Substitutions in a nanobody designed against FliJ

The target is the flagellar protein FliJ from Enterococcus: MDKELFGLRMKVEETEEELNELKKSVGEIPFAYEACQKAINQQKEIWERVLHFSKGTDSERQVYQKLEALEDKQRKFTRAFSMADEEIEKELADRKARYERAEQLFEKGRREVLDENNV

The starting nanobody, numbered sequentially along the chain, is: EVQLVESGGGLVQPGGSLRLSCAASGGTGRIRRMGWFRQAPGKEREFVAAIRPSADIAAYADSVKGRFTISADNSKNTAYLQMNSLKPEDTAVYYCAKLDYGEDPDWGQGTLVTVSS

Here is the predicted structure of the unmutated complex.
Amino acid sequence: MDKELFGLRMKVEETEEELNELKKSVGEIPFAYEACQKAINQQKEIWERVLHFSKGTDSERQVYQKLEALEDKQRKFTRAFSMADEEIEKELADRKARYERAEQLFEKGRREVLDENNV
Amino acid sequence: EVQLVESGGGLVQPGGSLRLSCAASGGTGRIRRMGWFRQAPGKEREFVAAIRPSADIAAYADSVKGRFTISADNSKNTAYLQMNSLKPEDTAVYYCAKLDYGEDPDWGQGTLVTVSS
Repeated sequence: MDKELFGLRMKVEETEEELNELKKSVGEIPFAYEACQKAINQQKEIWERVLHFSKGTDSERQVYQKLEALEDKQRKFTRAFSMADEEIEKELADRKARYERAEQLFEKGRREVLDENNV
Repeated sequence: EVQLVESGGGLVQPGGSLRLSCAASGGTGRIRRMGWFRQAPGKEREFVAAIRPSADIAAYADSVKGRFTISADNSKNTAYLQMNSLKPEDTAVYYCAKLDYGEDPDWGQGTLVTVSS
């Protein structure tokens, strides 16, 4: 096998593996997001019940502060996922482009070897 | 604002198949995540499947893995749910959703799937 053509083949395999690794990791994100949402919503439900029984008492303000903190936590994590999703789309496009370029270079090199061997 | 229209629901016998469609229209920009949820009478809405159309990355609830397949046609802004080997417990109203992160989900009106002898 031509050393140059073998090198191009290896690059195709490398870039394909990198793309597939990202795809696998991205496929797990929805489960993590839903788990985080569930956990925060469960805490909010508990504290909303506490609020119902704390109205008109000295504790009412502290319960509101807890609910406000949970809302802030929820906003922060949803923004983090949204920002990460923007970066994920960029990285997916970049890894796909690198893979497609490697395939194009390999195919060009393979075609050139075939043309050189034509009698 | 995006509008989602589900279709393809109906009555089918156990072991049968249905294909649901969800057409998205309106709104700006490409939809990054679409999915399907279902709600049986008296139960909470549950996740069924989701797809990232840009890379054809799908996720499934355990209860439907191997039986259901989600796909997308970006040129038509449409997601599909192929449901095979249907069981009576799959009976529910199926909702399509836009699931982009950092936004509240946009829901369709729902399409009824009934699996019964």

All structures and binding effects here are model predictions, and none is an experimental finding.

We begin with R32N in CDR1 and R52I in CDR2. The binder's R32 forms a salt bridge with the target's D85 and lies against E86, while R52 rests on V26 and pairs with D85 and E89. Predicted affinity falls sharply, and the starting design remains the incumbent, our best so far. The variant has no reliable pose. Removing both positive charges from an acidic patch probably costs too much, though we cannot divide the blame.

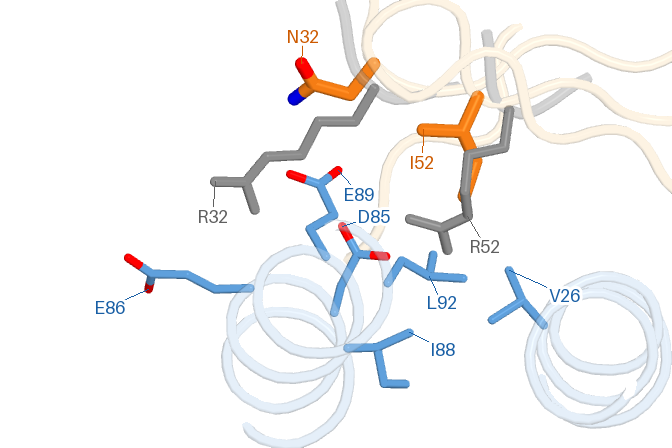
R52I and R32N near the target's V26, D85, E86 and E89, with old side chains gray, new ones orange and target residues blue. Throughout, dashed lines are the polar contacts of just the one model drawn; some don't hold up in repeat predictions, and the text doesn't count them.

The next step combines R33W, R52Y, Y101F and P105Y. The binder's R33 only grazes the target's P30, and R52 makes the contacts we just saw. In CDR3, Y101 sits against the target's I29, Y33, F81, S82 and D85, while P105 has no lasting contact. Computed binding goes up, and this becomes the incumbent. W33 now covers the target's V26 and P30, Y52 meets L92, F101 adds P30, and Y105 lies on the target's Y33 and hydrogen-bonds to E34. Framework residues F37 and F47 join the interface, and R32 pairs with the target's E89 as S54 loses its bond there. Aromatic rings plausibly bury this exposed helical surface well, but the credit belongs to the set.

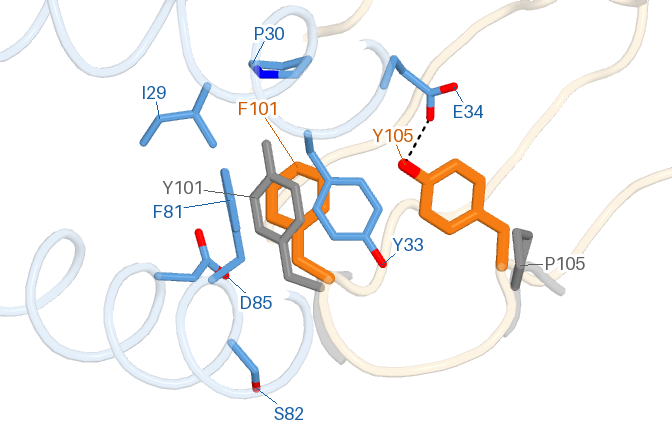
Y101F and P105Y beside the target's I29, P30, Y33, E34 and F81.

Now take L99V, at a CDR3 leucine that just brushes the target's P30. Predicted affinity is lower, so leucine stays. Valine makes no persistent target contact. So small a change at the interface explains little; the shorter side chain may support the loop less well.

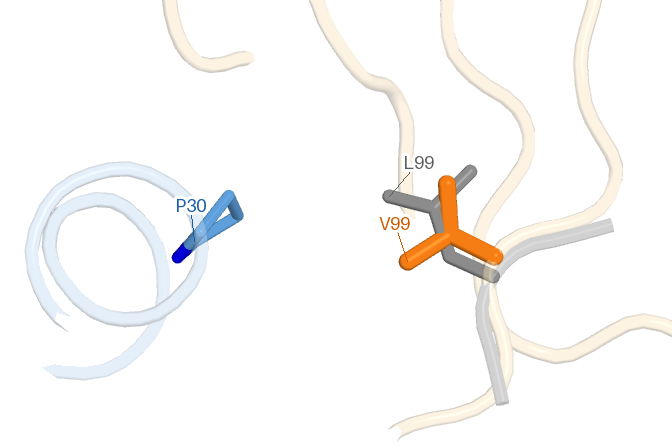
L99V with the target's P30.

L99I replaces the same leucine, with its faint touch on P30. This time predicted affinity is essentially unchanged, and we keep the incumbent. Isoleucine also misses the target, although other contacts appear, including a hydrogen bond from W33 to the target's D85. Since isoleucine matches leucine in size, bulk may matter more here than reaching P30.

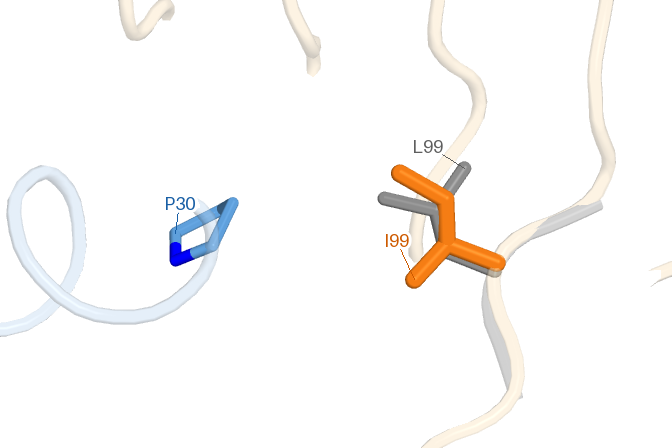
L99I with the target's P30.

With W33Y we exchange the CDR1 tryptophan that covers the target's V26 and P30. Computed binding goes down steeply, and tryptophan is retained. No dependable pose emerges. Tyrosine's smaller ring probably cannot span this nonpolar patch as the indole does.

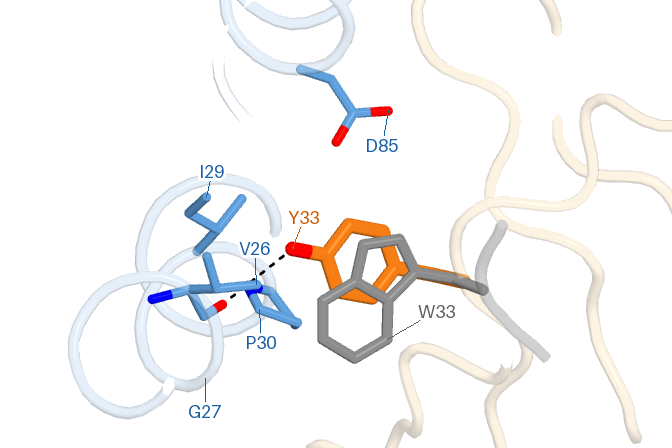
W33Y among the target's V26, G27, I29, P30 and D85.

Next come R32K and P53M. The binder's R32 forms salt bridges with the target's D85 and E89, whereas P53, in CDR2, has no regular contact. Predicted affinity increases, and both substitutions enter the incumbent. K32 concentrates on D85, with a salt bridge and a hydrogen bond to its backbone. W33 also bonds to D85, and both W33 and Y52 reach the target's I88. M53 stays off the target. Lysine may fit the acidic site better, or losing proline may relax CDR2; this step cannot separate the two.

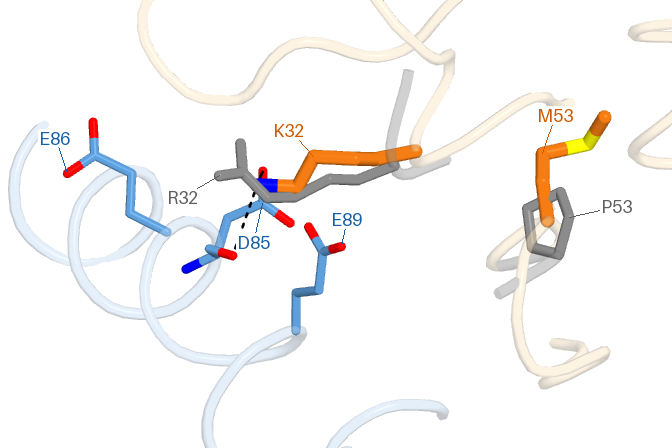
R32K and P53M with the target's D85, E86 and E89.

F101V alters the CDR3 ring that lies against the target's I29, P30, Y33, F81 and D85. Predicted affinity is far lower, and the incumbent stands. The model finds no convincing pose, presumably because valine is too short to fill this largely hydrophobic site.

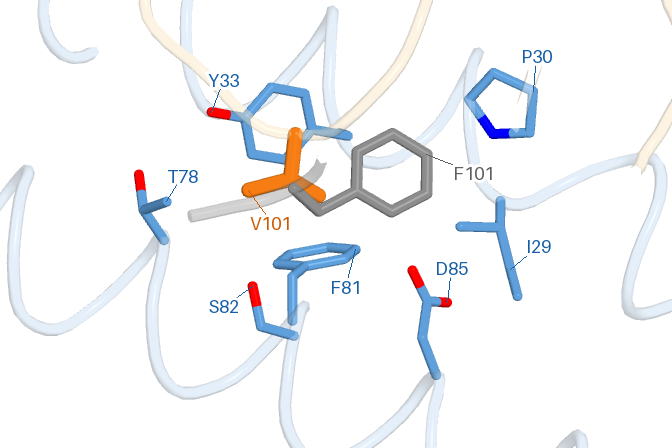
F101V with the target's I29, P30, Y33, F81 and D85.

Consider I57L, where the CDR2 isoleucine contacts the target's K23, V26 and L92. Computed binding goes down a long way, so isoleucine stays. Leucine keeps K23 and V26 but lets go of L92, and W33 slips off the target's I88. These isomers branch at different carbons, which suggests that the site reads shape as well as hydrophobicity.

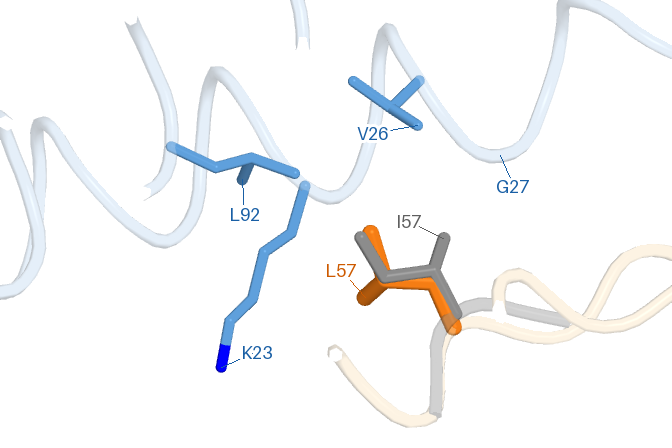
I57L beside the target's K23, V26 and L92.

We turn to Y52H with G102A. The binder's Y52 rests on the target's I88 and L92 and bonds to the backbone of E89; G102, in CDR3, lightly touches the target's Y33, T78 and S82. Predicted affinity decreases greatly, and neither substitution is kept. H52 bonds to E89 but gives up the hydrophobic packing, while A102 makes a backbone hydrogen bond to the target's Y33. The binder's K32, W33 and A59 also lose contacts. Uncovering I88 and L92 is a likely cost, although alanine could also strain CDR3.

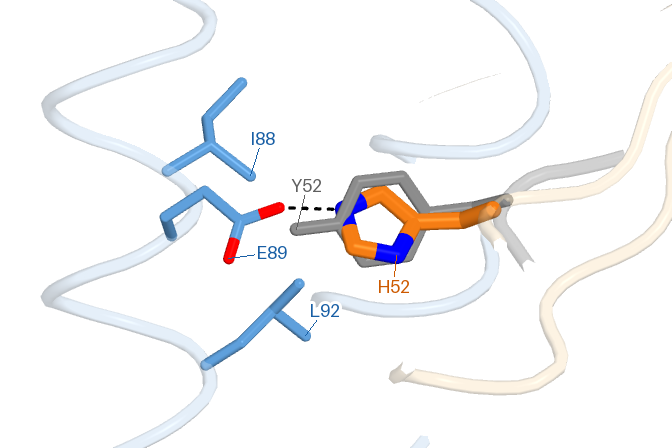
Y52H with the target's I88, E89 and L92.

Another step pairs A59T with Y105F. In CDR2, A59 sits on the target's P30, while Y105 lies along the target's Y33 and E34, hydrogen-bonding to the latter. The pair has lower predicted affinity and is set aside. T59 keeps P30 and adds a bond to the backbone of the target's G27. F105 keeps Y33 but loses E34, and K32 loses its salt bridge. The missing hydroxyl may be responsible, or threonine may crowd a close approach to the helix.

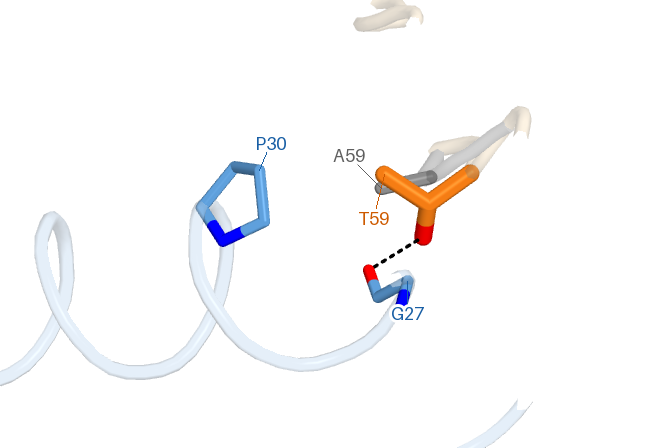
A59T against the target's G27 and P30.

A58P changes a CDR2 alanine that hardly reaches the target's G27. Computed binding goes up, giving us a new incumbent. Proline makes no more contact than alanine did, but the binder's A59 now meets the target's G27 and framework A61 meets F31, while W33 leaves I88. Proline restricts the backbone, so it may hold this stretch in a shape that suits the helix.

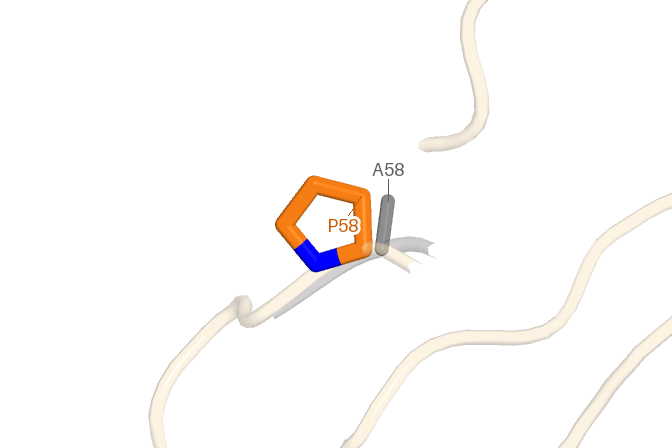
A58P, with no target residue near enough to be drawn.

R30D reverses the charge of a CDR1 arginine that pairs with the target's E89. Predicted affinity holds about level, and the incumbent keeps its arginine. D30 has no stable target contact, and the salt bridge from K32 to the target's D85 disappears too. These charge pairs seem to contribute little, perhaps because water competes for them.

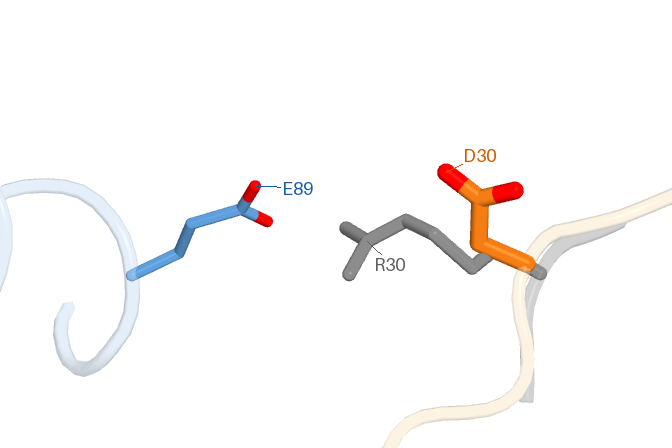
R30D with the target's E89.

I57T returns us to the isoleucine lying across the target's K23, V26 and L92. There is a large drop in predicted affinity, and I57 remains. The variant cannot be placed with confidence. Threonine branches like isoleucine but is shorter and polar, so with leucine in mind we can infer a need for both shape and nonpolar bulk.

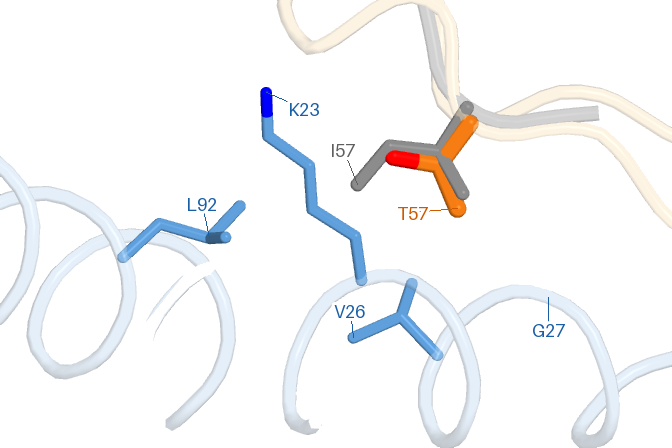
I57T, laid onto the earlier design's pose, near the target's K23, V26 and L92.

In F101M, the residue in question is again the ring against the target's I29, P30, Y33, F81 and D85. Predicted affinity is much lower, leaving the incumbent in place. Methionine reaches all of these except D85, while K32 loses its backbone bond to D85 and A61 leaves the target's F31. A flexible chain can touch much the same residues, yet probably fills the space less well than a flat ring.

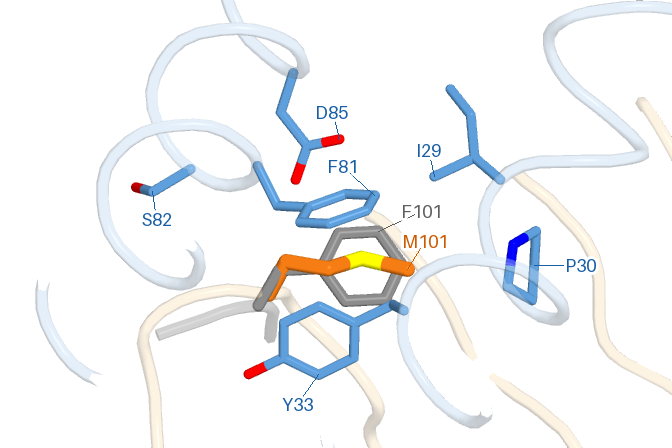
F101M with the target's I29, P30, Y33, F81 and D85.

Now we have G102T and Y105R together. The binder's G102 makes a backbone hydrogen bond to the target's Y33, and Y105 engages both that residue and E34. Computed binding goes down, and the pair is dropped. T102 preserves the backbone bond. R105 forms a salt bridge with E34 but no longer lies on Y33, and F101 loses the target's P30. A charge pair may be a poor trade for ring packing, though glycine's flexibility is lost at the same time.

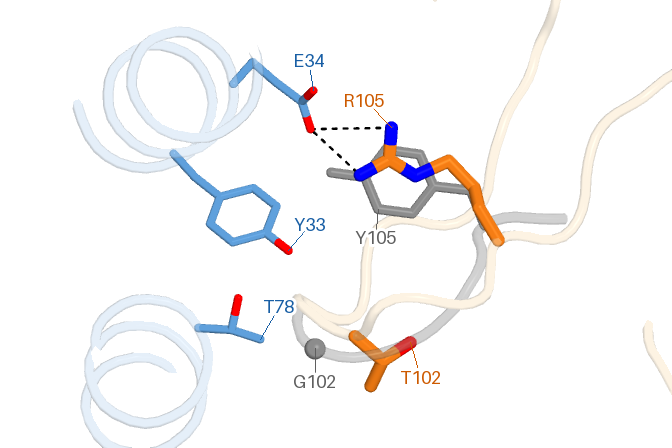
Y105R and G102T near the target's Y33, E34 and T78.

K32R and F101Y restore two starting residues. K32 holds the target's D85 by side chain and backbone, and F101 occupies its site around I29, P30 and F81. Predicted affinity decreases, so the incumbent is unchanged. R32 merely rests on the target's E86, and Y101 gains S82 but loses P30. Either shift could account for the decline.

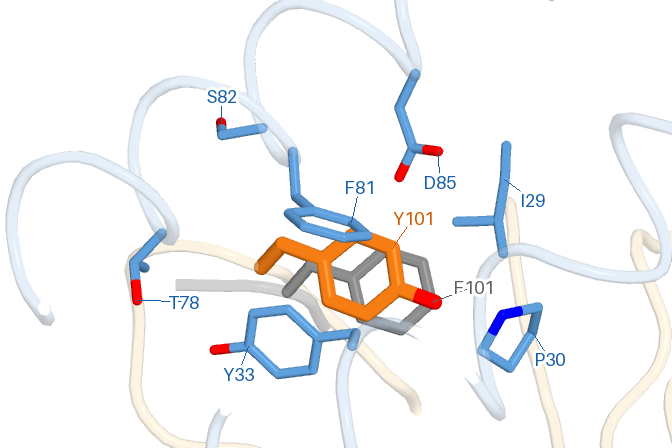
F101Y among the target's I29, P30, Y33, F81, S82 and D85.

Then we apply W33Y, I57F, F101Y and Y105N. Between them, the binder's W33 and I57 cover the target's K23, V26, P30, D85 and L92, while F101 and Y105 hold the area around the target's Y33, E34 and F81. Computed binding goes down heavily, and nothing is carried forward. The nanobody adopts a different pose: its new tyrosine at 33 meets the target's E45, I46 and R49, F57 meets Q42, Y101 meets R49, and N105 is left free. The original site has probably lost too much support, consistent with the effect of W33Y alone.

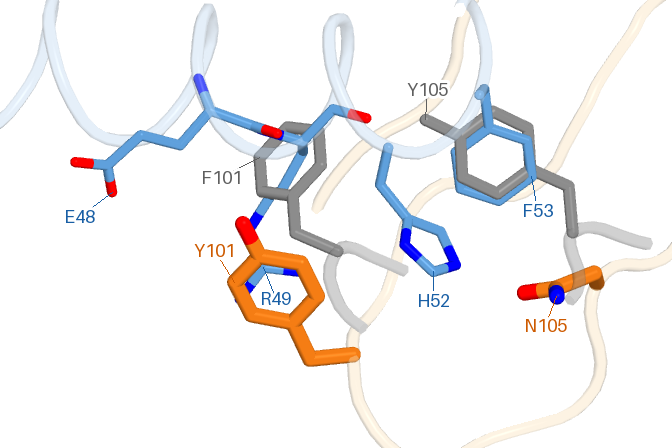
F101Y and Y105N, with the old binder laid onto the new pose, near the target's E48, R49, H52 and F53.

F101I replaces the phenylalanine that contacts the target's I29, P30, Y33, F81 and D85. Predicted affinity ends up far lower, and phenylalanine stays. Isoleucine touches the target's Y33, F81 and S82 but misses I29, P30 and D85, and contacts from K32, Y52 and A61 are lost as well. Together with valine and methionine, this points to a need for an aromatic ring.

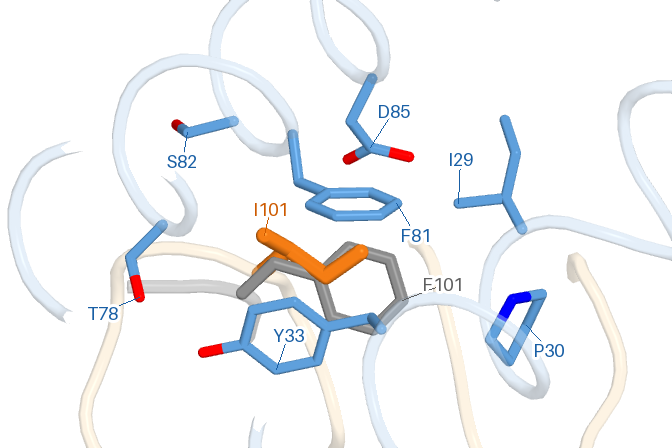
F101I with the target's I29, P30, Y33, F81, S82 and D85.

The best design overall is therefore the incumbent established by A58P. It carries R32K, R33W, R52Y, P53M, A58P, Y101F and P105Y, with a confidently modelled interface and far higher predicted affinity than the start.

Its sequence is: EVQLVESGGGLVQPGGSLRLSCAASGGTGRIKWMGWFRQAPGKEREFVAAIYMSADIPAYADSVKGRFTISADNSKNTAYLQMNSLKPEDTAVYYCAKLDFGEDYDWGQGTLVTVSS

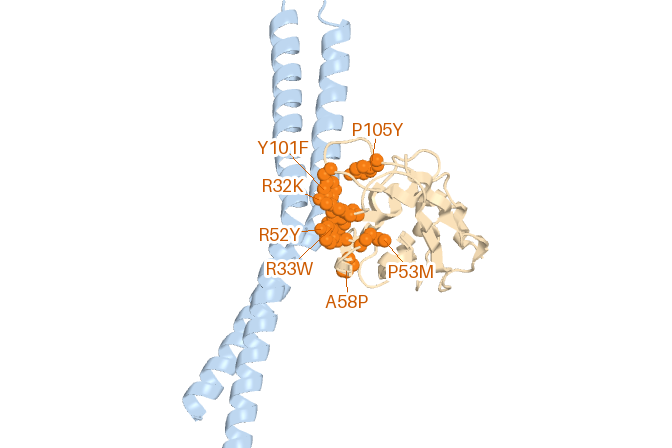
The whole final complex, with the target pale blue, the binder pale orange and side chains that differ from the start as orange spheres.

So what does FliJ want from a binder? The predictions favor closely fitted hydrophobic side chains on its helices: phenylalanine at binder position 101 against the target's I29, P30, Y33 and F81, tryptophan at 33 over V26 and P30, and isoleucine at 57 reaching K23, V26 and L92. Single substitutions support each of these. Evidence from combined substitutions favors tyrosine at 52 on the target's I88 and L92, tyrosine at 105 on Y33 and E34, and lysine at 32 facing D85. Proline at 58 and a leucine-sized residue at 99 appear to help indirectly, while the charge at 30 matters little. The predictions argue against a smaller ring at 33, a nonaromatic residue at 101, reshaping 57, and giving up ring packing for a hydrogen bond or salt bridge.